# Editing a minibinder against an SsgA family regulator

Our target was an SsgA family sporulation and cell division regulator from Nocardiopsis, or possibly one domain of it.

Target sequence: MVQNTPAQPITHHIVGMLIGPPDTLVTLALSYDAADPYTASLVFPATEGHPDGVVWDIDRGTLAQGLTRPAGDGDVRVAPHTRHGRNPRASRGIALDFFGPGQFARMVLNQTDLTRFLADTYEAVPSGTEPTRLDVDDTIARLLGAA

The starting design, a 71-residue minibinder: MIKFETKEGEVEIDESHDGDDYILKVKYKGQWYQVPKTIADLLDDDDIDDWPPDELDRNFENIIPFLIPIN

The predicted pose of the binder on its target:
């Protein structure tokens, strides 16, 4: 039974590395709202350059796939991060690359932090049940496209 | 062992490995703290011994709220 009571977003507060120069540790929130079941968000607090803060949206499935292999599209890439080439013990980090017009940003997050966050989101909205939040016409269109 | 001056005073960093695990501890205002593993792992790849003092100061300031006291 779906309740009409507004649900609060799942929020995990973490630290990530914004890749520079210089590389900078930043605090951020990972956020997921079941009312928008395909989207995970990185929420950054206000700074001098962004007085209203910044939100980076990413497909939840893309984020999950990127924990083990490169995933994404032309606007967002998620992949295991390898800093100095092929050192197998160099990083448990996950690189998130965001491409905009004339802009590029890379954030490295810890795989464990992402795994914990995604586990909470999949407990709330299991993989493959996202369409239960959409009308029937959208669900049917997707199934026909996948056939 | 790394020591450096910050706006918050002298900070001492003790880094080591337990097998594959990178262990990072900081002494700050006379007290030792554990840096949480998820943060320490981000730093393991950056070779913090080579960071200039302004990067050490800035990044240390950002993690203070997450430090875990060692008793």
């Amino acid at each position: 039974m779906v309740q009409n009571t507004p649900a609060q977003p799942i929020t995990h507060h973490i630290v990530g590395m914004l890749i520079g120069p210089p590389d900078t540790l930043v605090t951020l929130a990972l956020s997921y709202d079941a009312a928008d079941p395909y989207t995970a968000s990185l929420v950054f607090p206000a700074t001098e350059g962004h007085p209203d803060g910044v939100v980076w949206d990413i497909d939840r499935g893309t984020l999950a796939q990127g924990l083990t292999r490169p995933a994404g599209d032309g606007d967002v890439r998620v992949a295991p991060h390898t800093r100095h080439g092929r050192n197998p013990r160099a990083s448990r980090g996950i690189a998130l690359d965001f491409f905009g017009p004339g802009q590029f940003a890379r954030m490295v997050l810890n795989q464990t932090d992402l795994t914990r966050f995604l586990a909470d989101t999949y407990e709330a909205v299991p993989s493959g049940t996202e369409p239960t939040r959409l009308d029937v016409d959208d669900t049917i269109a997707r199934l026909l496209g996948a056939a | 062992m790394i020591k450096f001056e910050t706006k918050e005073g002298e900070v001492e960093i003790d880094e080591s490995h337990d097998g594959d695990d990178y262990i990072l501890k900081v002494k700050y205002k006379g007290q030792w703290y554990q840096v949480p593993k998820t943060i320490a792992d981000l730093l393991d790849d950056d070779d913090i011994d080579d960071w200039p003092p302004d990067e050490l100061d800035r990044n240390f300031e950002n993690i203070i709220p997450f430090l875990i006291p060692i008793n």

Let's get our bearings at the site. The target's strands offered a largely nonpolar patch that included Val15, Gly16, Met17, Leu25, Val108 and Leu109. Its loops added Pro22, Asp23 and a basic stretch with Arg83, Arg86 and Arg89.

The binder's first helix laid Ile39, Leu42 and Leu43 on that patch. Its second helix ran past the target's Pro22, Leu25 and Thr27, while acidic loop residues met the arginines.

Every structure and outcome here came from computation, and none was measured at the bench. Each variant was built on the best design so far, which I'll call the template, and compared with it.

## Leu42→Phe

We began with Leu42→Phe in the binder's first helix, and predicted affinity was lower. The leucine had rested against the target's Gly16, Val108 and Leu109. With phenylalanine, the binder could not be placed reliably. Both side chains are hydrophobic, so I suspect shape: a rigid ring may not fit where a branched chain did.

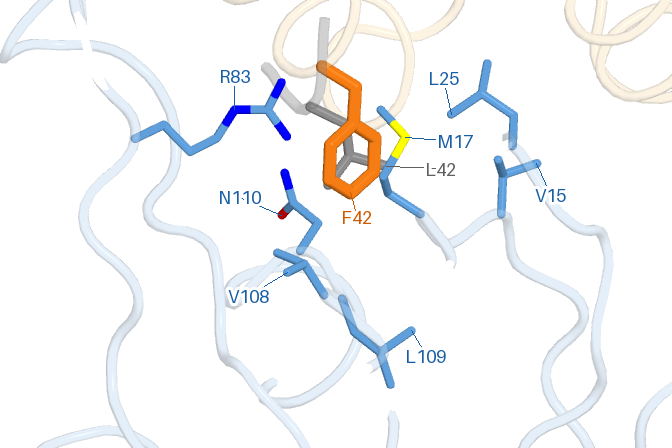
Leu42→Phe near the target's Val15, Leu25, Val108 and Leu109, with the old side chain gray, the new one orange and target residues blue. In every panel, a dashed line is a polar contact in that particular model; the text follows the consensus of the predictions, so the two can differ.

## Asp47→Glu

Asp47→Glu, in a binder loop, was predicted to be harmless. The aspartate had no consistent partner, and the longer glutamate only grazed the target's Arg86. Elsewhere, binder Asp46 gained contact with target Asp23, and binder Glu55 left target Pro22. With no advantage, the template stayed.

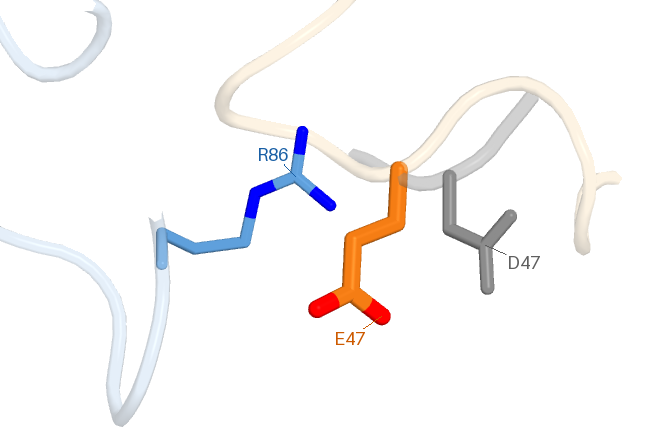
Asp47→Glu with the target's Arg86.

## Leu42→Ser and Glu55→Trp

With Leu42→Ser and Glu55→Trp together, predicted binding was far weaker. Leucine had sat on the target's nonpolar patch, and glutamate, in the second helix, against its Pro22. The variant had no dependable docking position. A small, polar serine could leave that patch poorly covered, but we can't separate its effect from the tryptophan's.

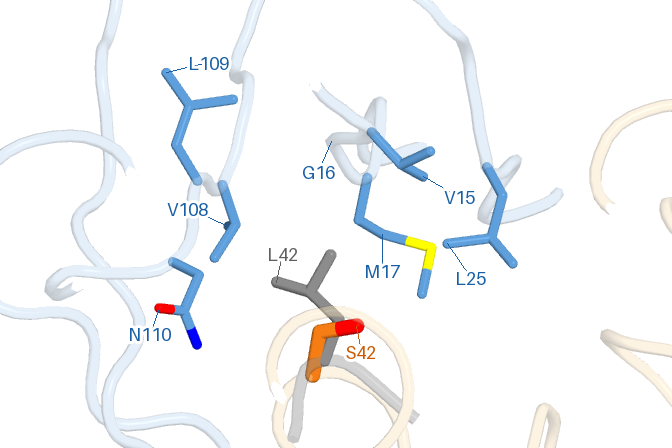
Leu42→Ser near the target's Gly16, Val108 and Leu109, with the variant superimposed on the earlier design's pose.

## Asp20→Glu

Asp20→Glu came out level in the prediction. This binder loop residue lay against the target's Arg89 and formed a salt bridge with it. Glutamate preserved both interactions, so the extra carbon apparently made little difference. We kept the aspartate.

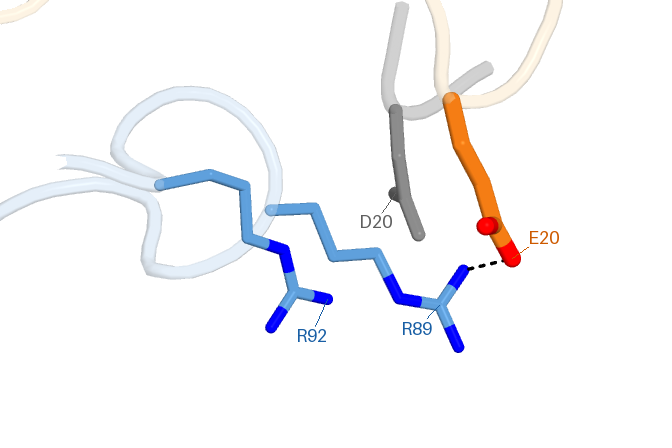
Asp20→Glu with the target's Arg89 and Arg92.

## Leu42→Phe and Asp44→Tyr

Next came Leu42→Phe with Asp44→Tyr, both in the first helix, and the predicted effect was negative. Leucine had touched the target's strands, whereas binder Asp44 had no regular contact. The new complex was too uncertain to interpret. Phenylalanine alone had already fallen behind, so we learned only that tyrosine did not rescue it.

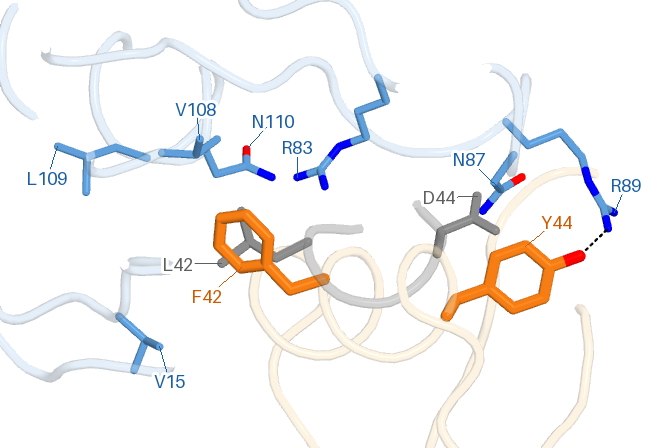
Leu42→Phe and Asp44→Tyr near the target's Val15, Arg83, Asn87 and Val108.

## Asp20→Asn

Asp20→Asn left predicted affinity about the same, and the template unchanged. Asparagine is close to aspartate in size but uncharged. It lost the salt bridge to the target's Arg89 and merely brushed that residue. Perhaps the bridge was worth little, as is common for charge pairs exposed to water.

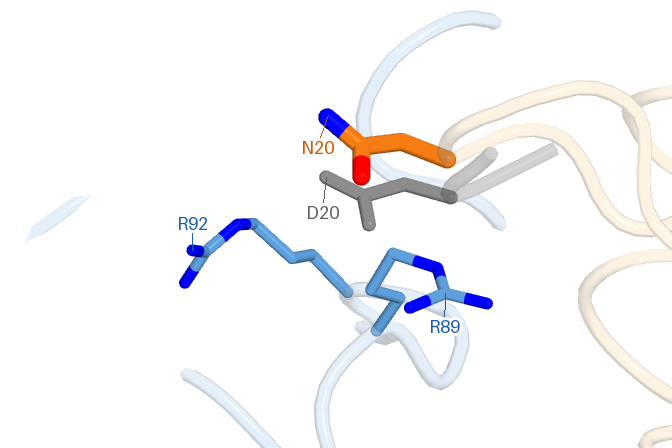
Asp20→Asn with the target's Arg89 and Arg92.

## Leu42→Phe and Asn59→Gln

The pair Leu42→Phe and Asn59→Gln came out behind in the prediction. Besides leucine's nonpolar contacts, the template had an asparagine in its second helix that touched the target's Leu25 and hydrogen-bonded to its backbone. The variant gave no trustworthy pose. Since phenylalanine could account for the loss, glutamine's own effect remained unknown.

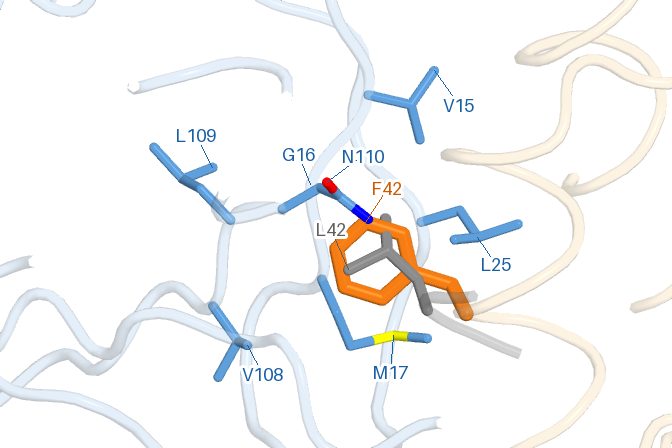
Leu42→Phe near the target's Gly16, Leu25, Val108 and Leu109.

## Asp20→Thr

For Asp20→Thr, the predicted effect was neutral. Threonine replaced the salt bridge to the target's Arg89 with a glancing contact, much as asparagine had. This binder position seemed to accept modest polar side chains, charged or not. The starting design remained our template.

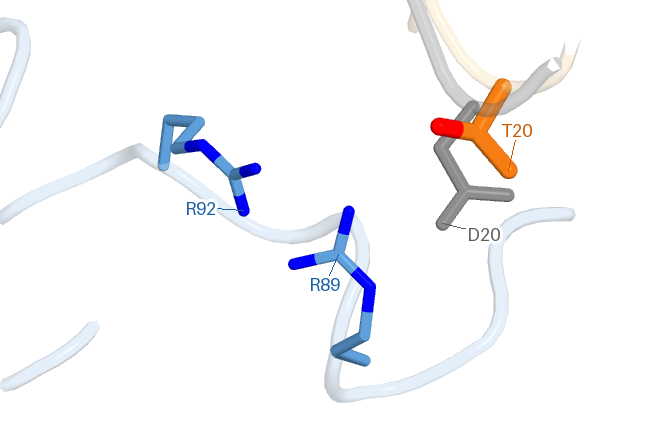
Asp20→Thr with the target's Arg89 and Arg92.

## His17→Tyr

With His17→Tyr, in the binder's second strand, predicted affinity was higher. Histidine had made no lasting contact, but tyrosine lay against the target's Arg86. Why might that help? Tyrosine reaches farther, and an aromatic face is a good partner for arginine's flat, positively charged end. This variant became the template.

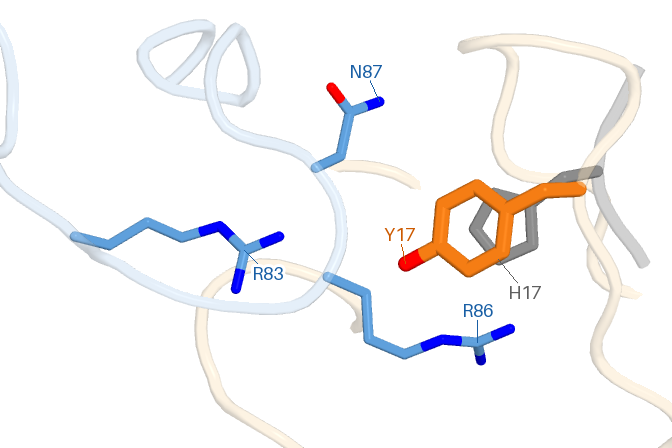
His17→Tyr with the target's Arg83, Arg86 and Asn87.

## Ile39→Tyr

Ile39→Tyr was predicted to be very harmful. From the binder's first helix, isoleucine had nestled against the target's Val15. With tyrosine, no reliable arrangement of the two proteins emerged. A plausible reading is that this spot lacked room for a long ring with a polar tip.

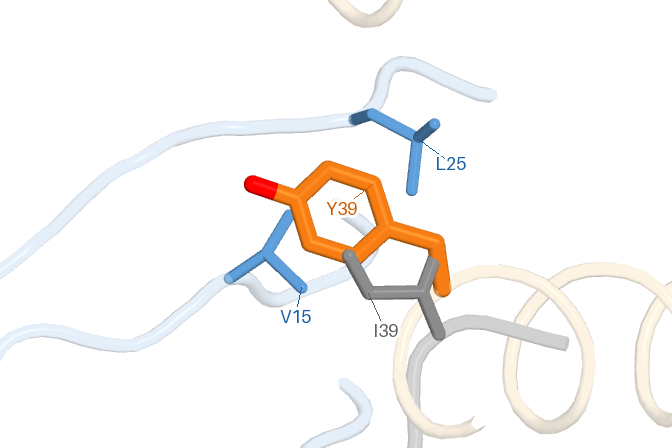
Ile39→Tyr with the target's Val15 and Leu25.

## Arg58→Trp and Asn59→Glu

Arg58→Trp and Asn59→Glu, neighbors in the second helix, together gave weaker predicted binding. In this template, arginine touched the target's Pro22 and hydrogen-bonded to its Asp23 backbone, while asparagine bonded to the backbone at both Asp23 and Leu25.

Tryptophan lay on target Leu25 instead. Glutamate retained contact with target Thr24 and Leu25, but the hydrogen bonds were gone, as was binder Trp51's contact with target Met17. A charged glutamate cannot donate hydrogen bonds as asparagine does, which may have mattered, though either edit could be responsible.

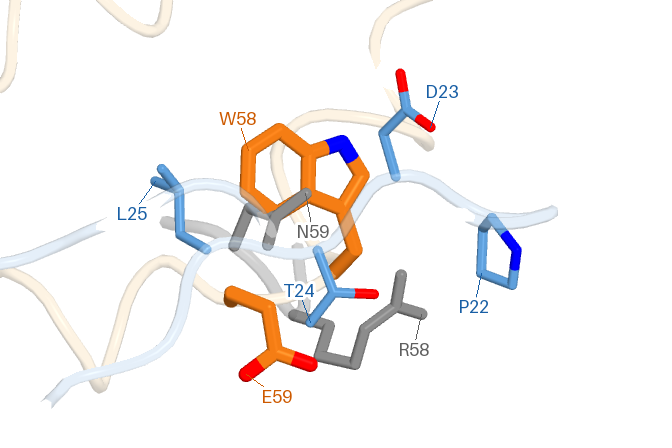
Arg58→Trp and Asn59→Glu with the target's Pro22, Asp23, Thr24 and Leu25.

## Asp41→Tyr

Predicted affinity was lower with Asp41→Tyr. In this template, the aspartate formed a salt bridge from the first helix to the target's Arg92. Tyrosine gave that up and only skimmed the target's Asn110. Binder Leu42 picked up contact with target Leu25, but apparently this did not make up for the lost charge pair.

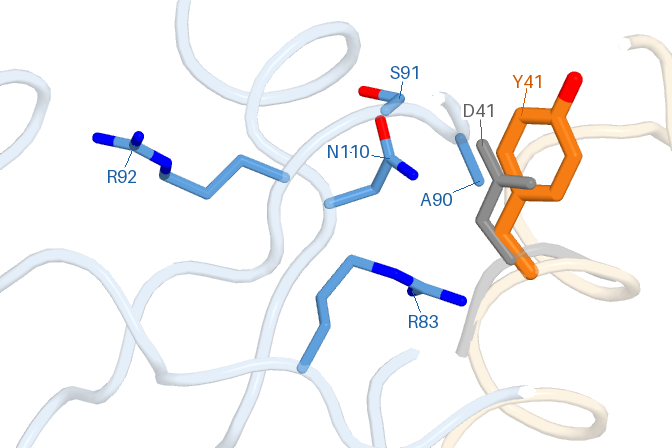
Asp41→Tyr with the target's Ala90, Ser91, Arg92 and Asn110.

## Tyr17→Asp and Asp41→Leu

Combining Tyr17→Asp with Asp41→Leu came out far behind in the prediction. The edits removed both the ring against the target's Arg86 and the acid paired with its Arg92, and the binder's placement became uncertain. Both losses may have contributed, in shares we can't assign.

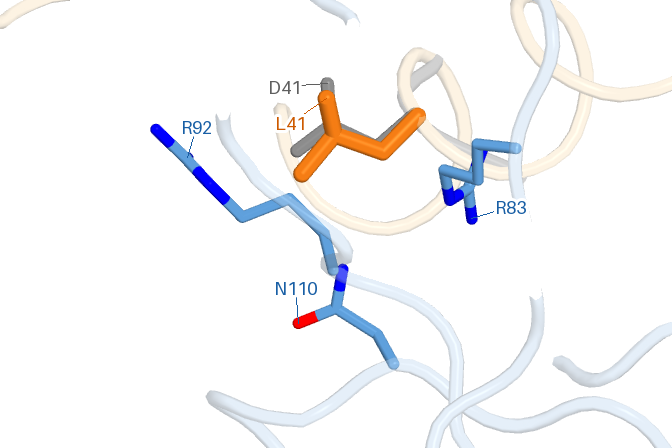
Asp41→Leu with the target's Arg83, Arg92 and Asn110.

## Asp41→Tyr and Asp44→Trp

Asp41→Tyr with Asp44→Trp was predicted to be harmful. This time tyrosine leaned on the target's Ala90 and Arg92, without aspartate's salt bridge. Tryptophan reached target Arg86, where binder Asp44 had only grazed target Asn87 and Ala90. Meanwhile, binder Phe66 lost target Thr27. So rings beside arginines were no guarantee, perhaps because these two cost the helix acids facing a basic loop.

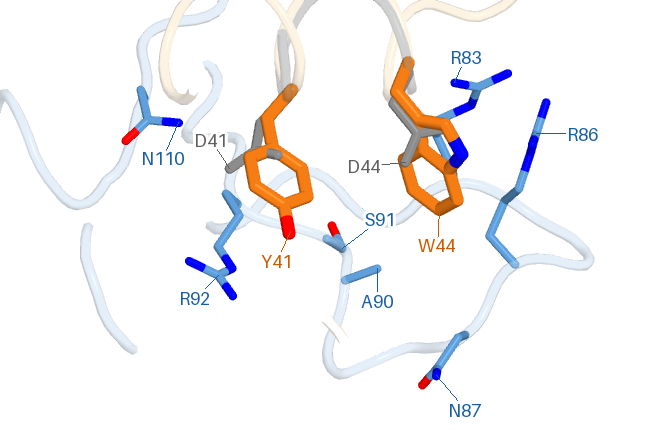
Asp41→Tyr and Asp44→Trp with the target's Arg86, Asn87, Ala90 and Arg92.

## Asp20→Trp

Asp20→Trp had a negative predicted effect. The aspartate rested against the target's Arg89, while tryptophan made just a faint contact with its Ala90. Asparagine and threonine had loosened the Arg89 contact harmlessly, although on the earlier template. I would therefore suspect tryptophan's bulk or hydrophobicity more than the missing charge.

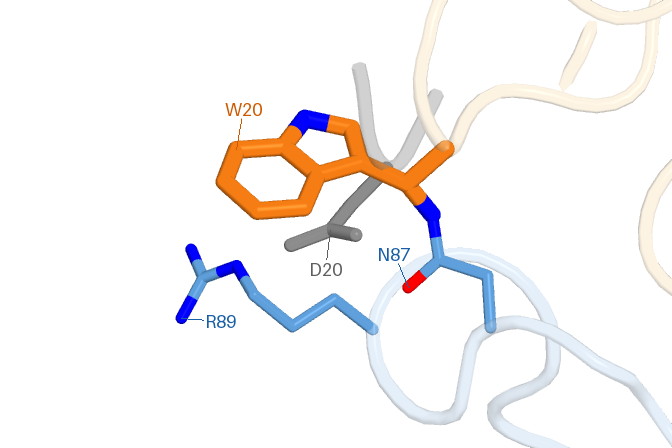
Asp20→Trp with the target's Asn87 and Arg89.

## Asp41→Arg

With Asp41→Arg, predicted affinity was much lower. The salt bridge to the target's Arg92 gave way to two positive side chains in contact. The new arginine did hydrogen-bond to the target's Ala90 backbone, and binder Leu42 gained target Leu25, while binder Arg58 lost target Pro22. Repulsion would explain why reversing the charge cost more than removing it with tyrosine.

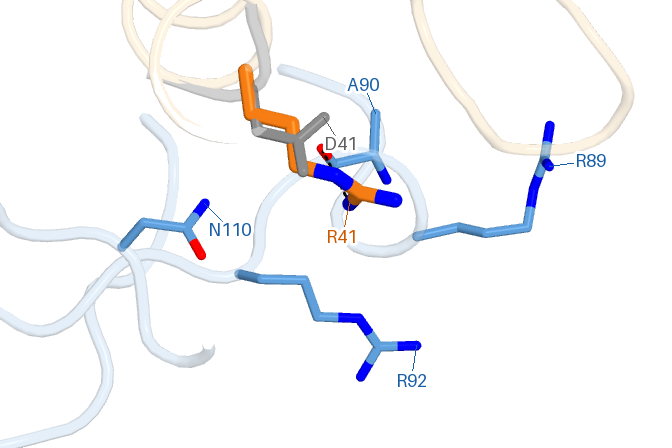
Asp41→Arg with the target's Arg89, Ala90, Arg92 and Asn110.

## Glu8→Tyr and Asn62→Val

Glu8→Tyr and Asn62→Val together came out ahead in the prediction. Binder position 8, in a loop, had no stable target contact before or after. In the second helix, valine traded asparagine's hydrogen bond to the target's Leu25 backbone for nonpolar contact with its Val15 and Leu25. Binder Leu42 also reached target Leu25, while binder Trp51 and Arg58 lost target Met17 and Pro22, respectively.

Fuller coverage of the nonpolar patch is an attractive explanation, but neither edit was tested alone. Both went into the template.

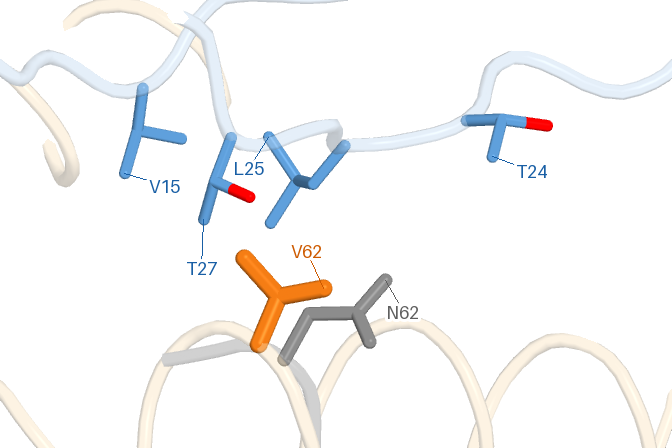
Asn62→Val with the target's Val15, Thr24, Leu25 and Thr27.

## Leu42→Trp and Glu55→Asp

Predicted binding was much weaker for Leu42→Trp with Glu55→Asp. Tryptophan spread beyond leucine's footprint to the target's Met17, Arg83 and Leu109, and hydrogen-bonded to its Val15 backbone. The shorter aspartate lost glutamate's contact with target Pro22.

Now look at the neighbors. Binder Asp41 gained hydrogen bonds to target Ser91, and binder Asp46 moved clear of target Asp23. But binder Leu43 lost its contact with target Leu25, and binder Asn59 its hydrogen bond there. The large ring may have wedged the interface out of position, although the edit at 55 could share the blame.

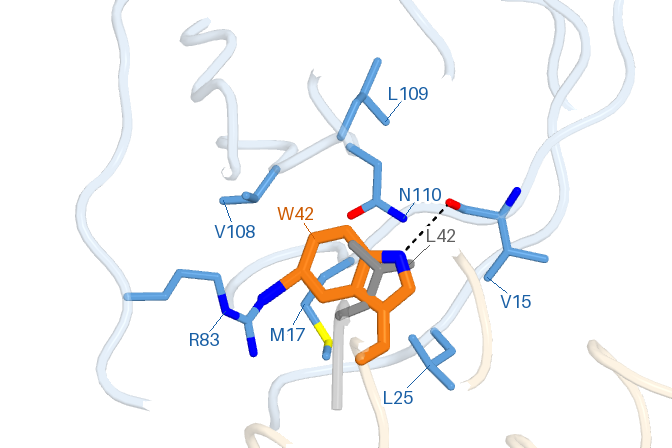
Leu42→Trp with the target's Val15, Met17, Leu25, Arg83, Val108 and Leu109.

## Asp57→Lys

Asp57→Lys, in the second helix, was predicted to be helpful, and we carried it forward. Neither side chain made a consistent contact with the target, so contacts don't explain the gain. Lysine might have steadied the helix or eased repulsion within this acidic binder, but that is conjecture.

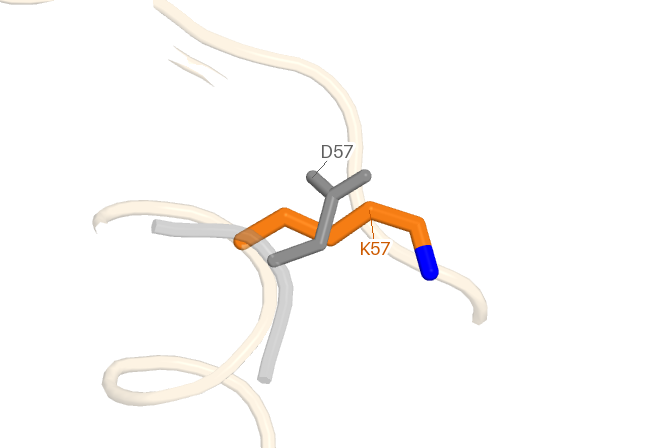
Asp57→Lys, with no target residue near enough to be drawn.

## The resulting design

That last variant was the best overall, carrying Glu8→Tyr, His17→Tyr, Asp57→Lys and Asn62→Val. It came out far ahead of the start in the prediction, with a confidently modelled interface.

Final sequence: MIKFETKYGEVEIDESYDGDDYILKVKYKGQWYQVPKTIADLLDDDDIDDWPPDELKRNFEVIIPFLIPIN

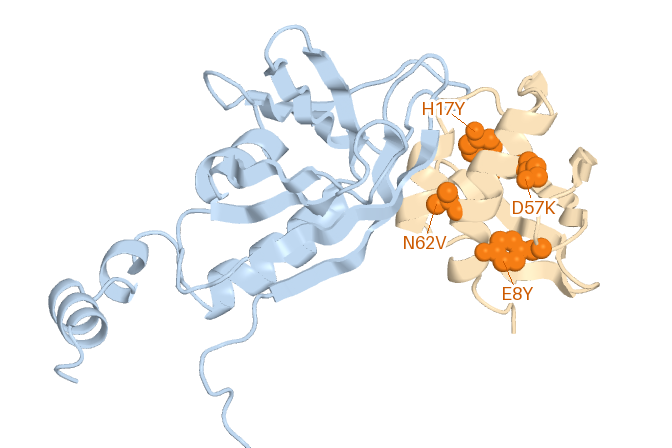
The whole final complex, with the target pale blue, the binder pale orange and side chains that differ from the start as orange spheres.

## What this target wants from a binder

So what should you take away? The predictions favored medium-sized aliphatic side chains over the target's nonpolar strands. In the final model, binder Ile39, Leu42, Leu43, Val62 and Ile63, joined by Phe66, covered the area around target Val15 and Leu25. They disfavored rings at binder positions 39 and 42, and a variant with serine at 42 also fared badly.

Around that patch, the final model had binder Asn59 hydrogen-bonding to the target backbone at Asp23 and Leu25, and binder Glu55 against target Pro22. Both seem worth keeping, though neither was edited alone.

Facing the target's basic loop, the predictions favored aspartate at binder position 41 over every replacement tried, with arginine especially costly. That aspartate ended up hydrogen-bonded to target Ser91, while binder Asp45 formed a salt bridge with target Arg83. They also favored tyrosine at binder position 17, although its contact with target Arg86 did not show in the final model. Binder position 20 tolerated modest polar side chains, but not tryptophan.

Finally, the predictions favored lysine at binder position 57, outside the contact surface. They did not reward bulk for its own sake: a larger side chain could touch more of this target and still belong to a design with weaker predicted binding.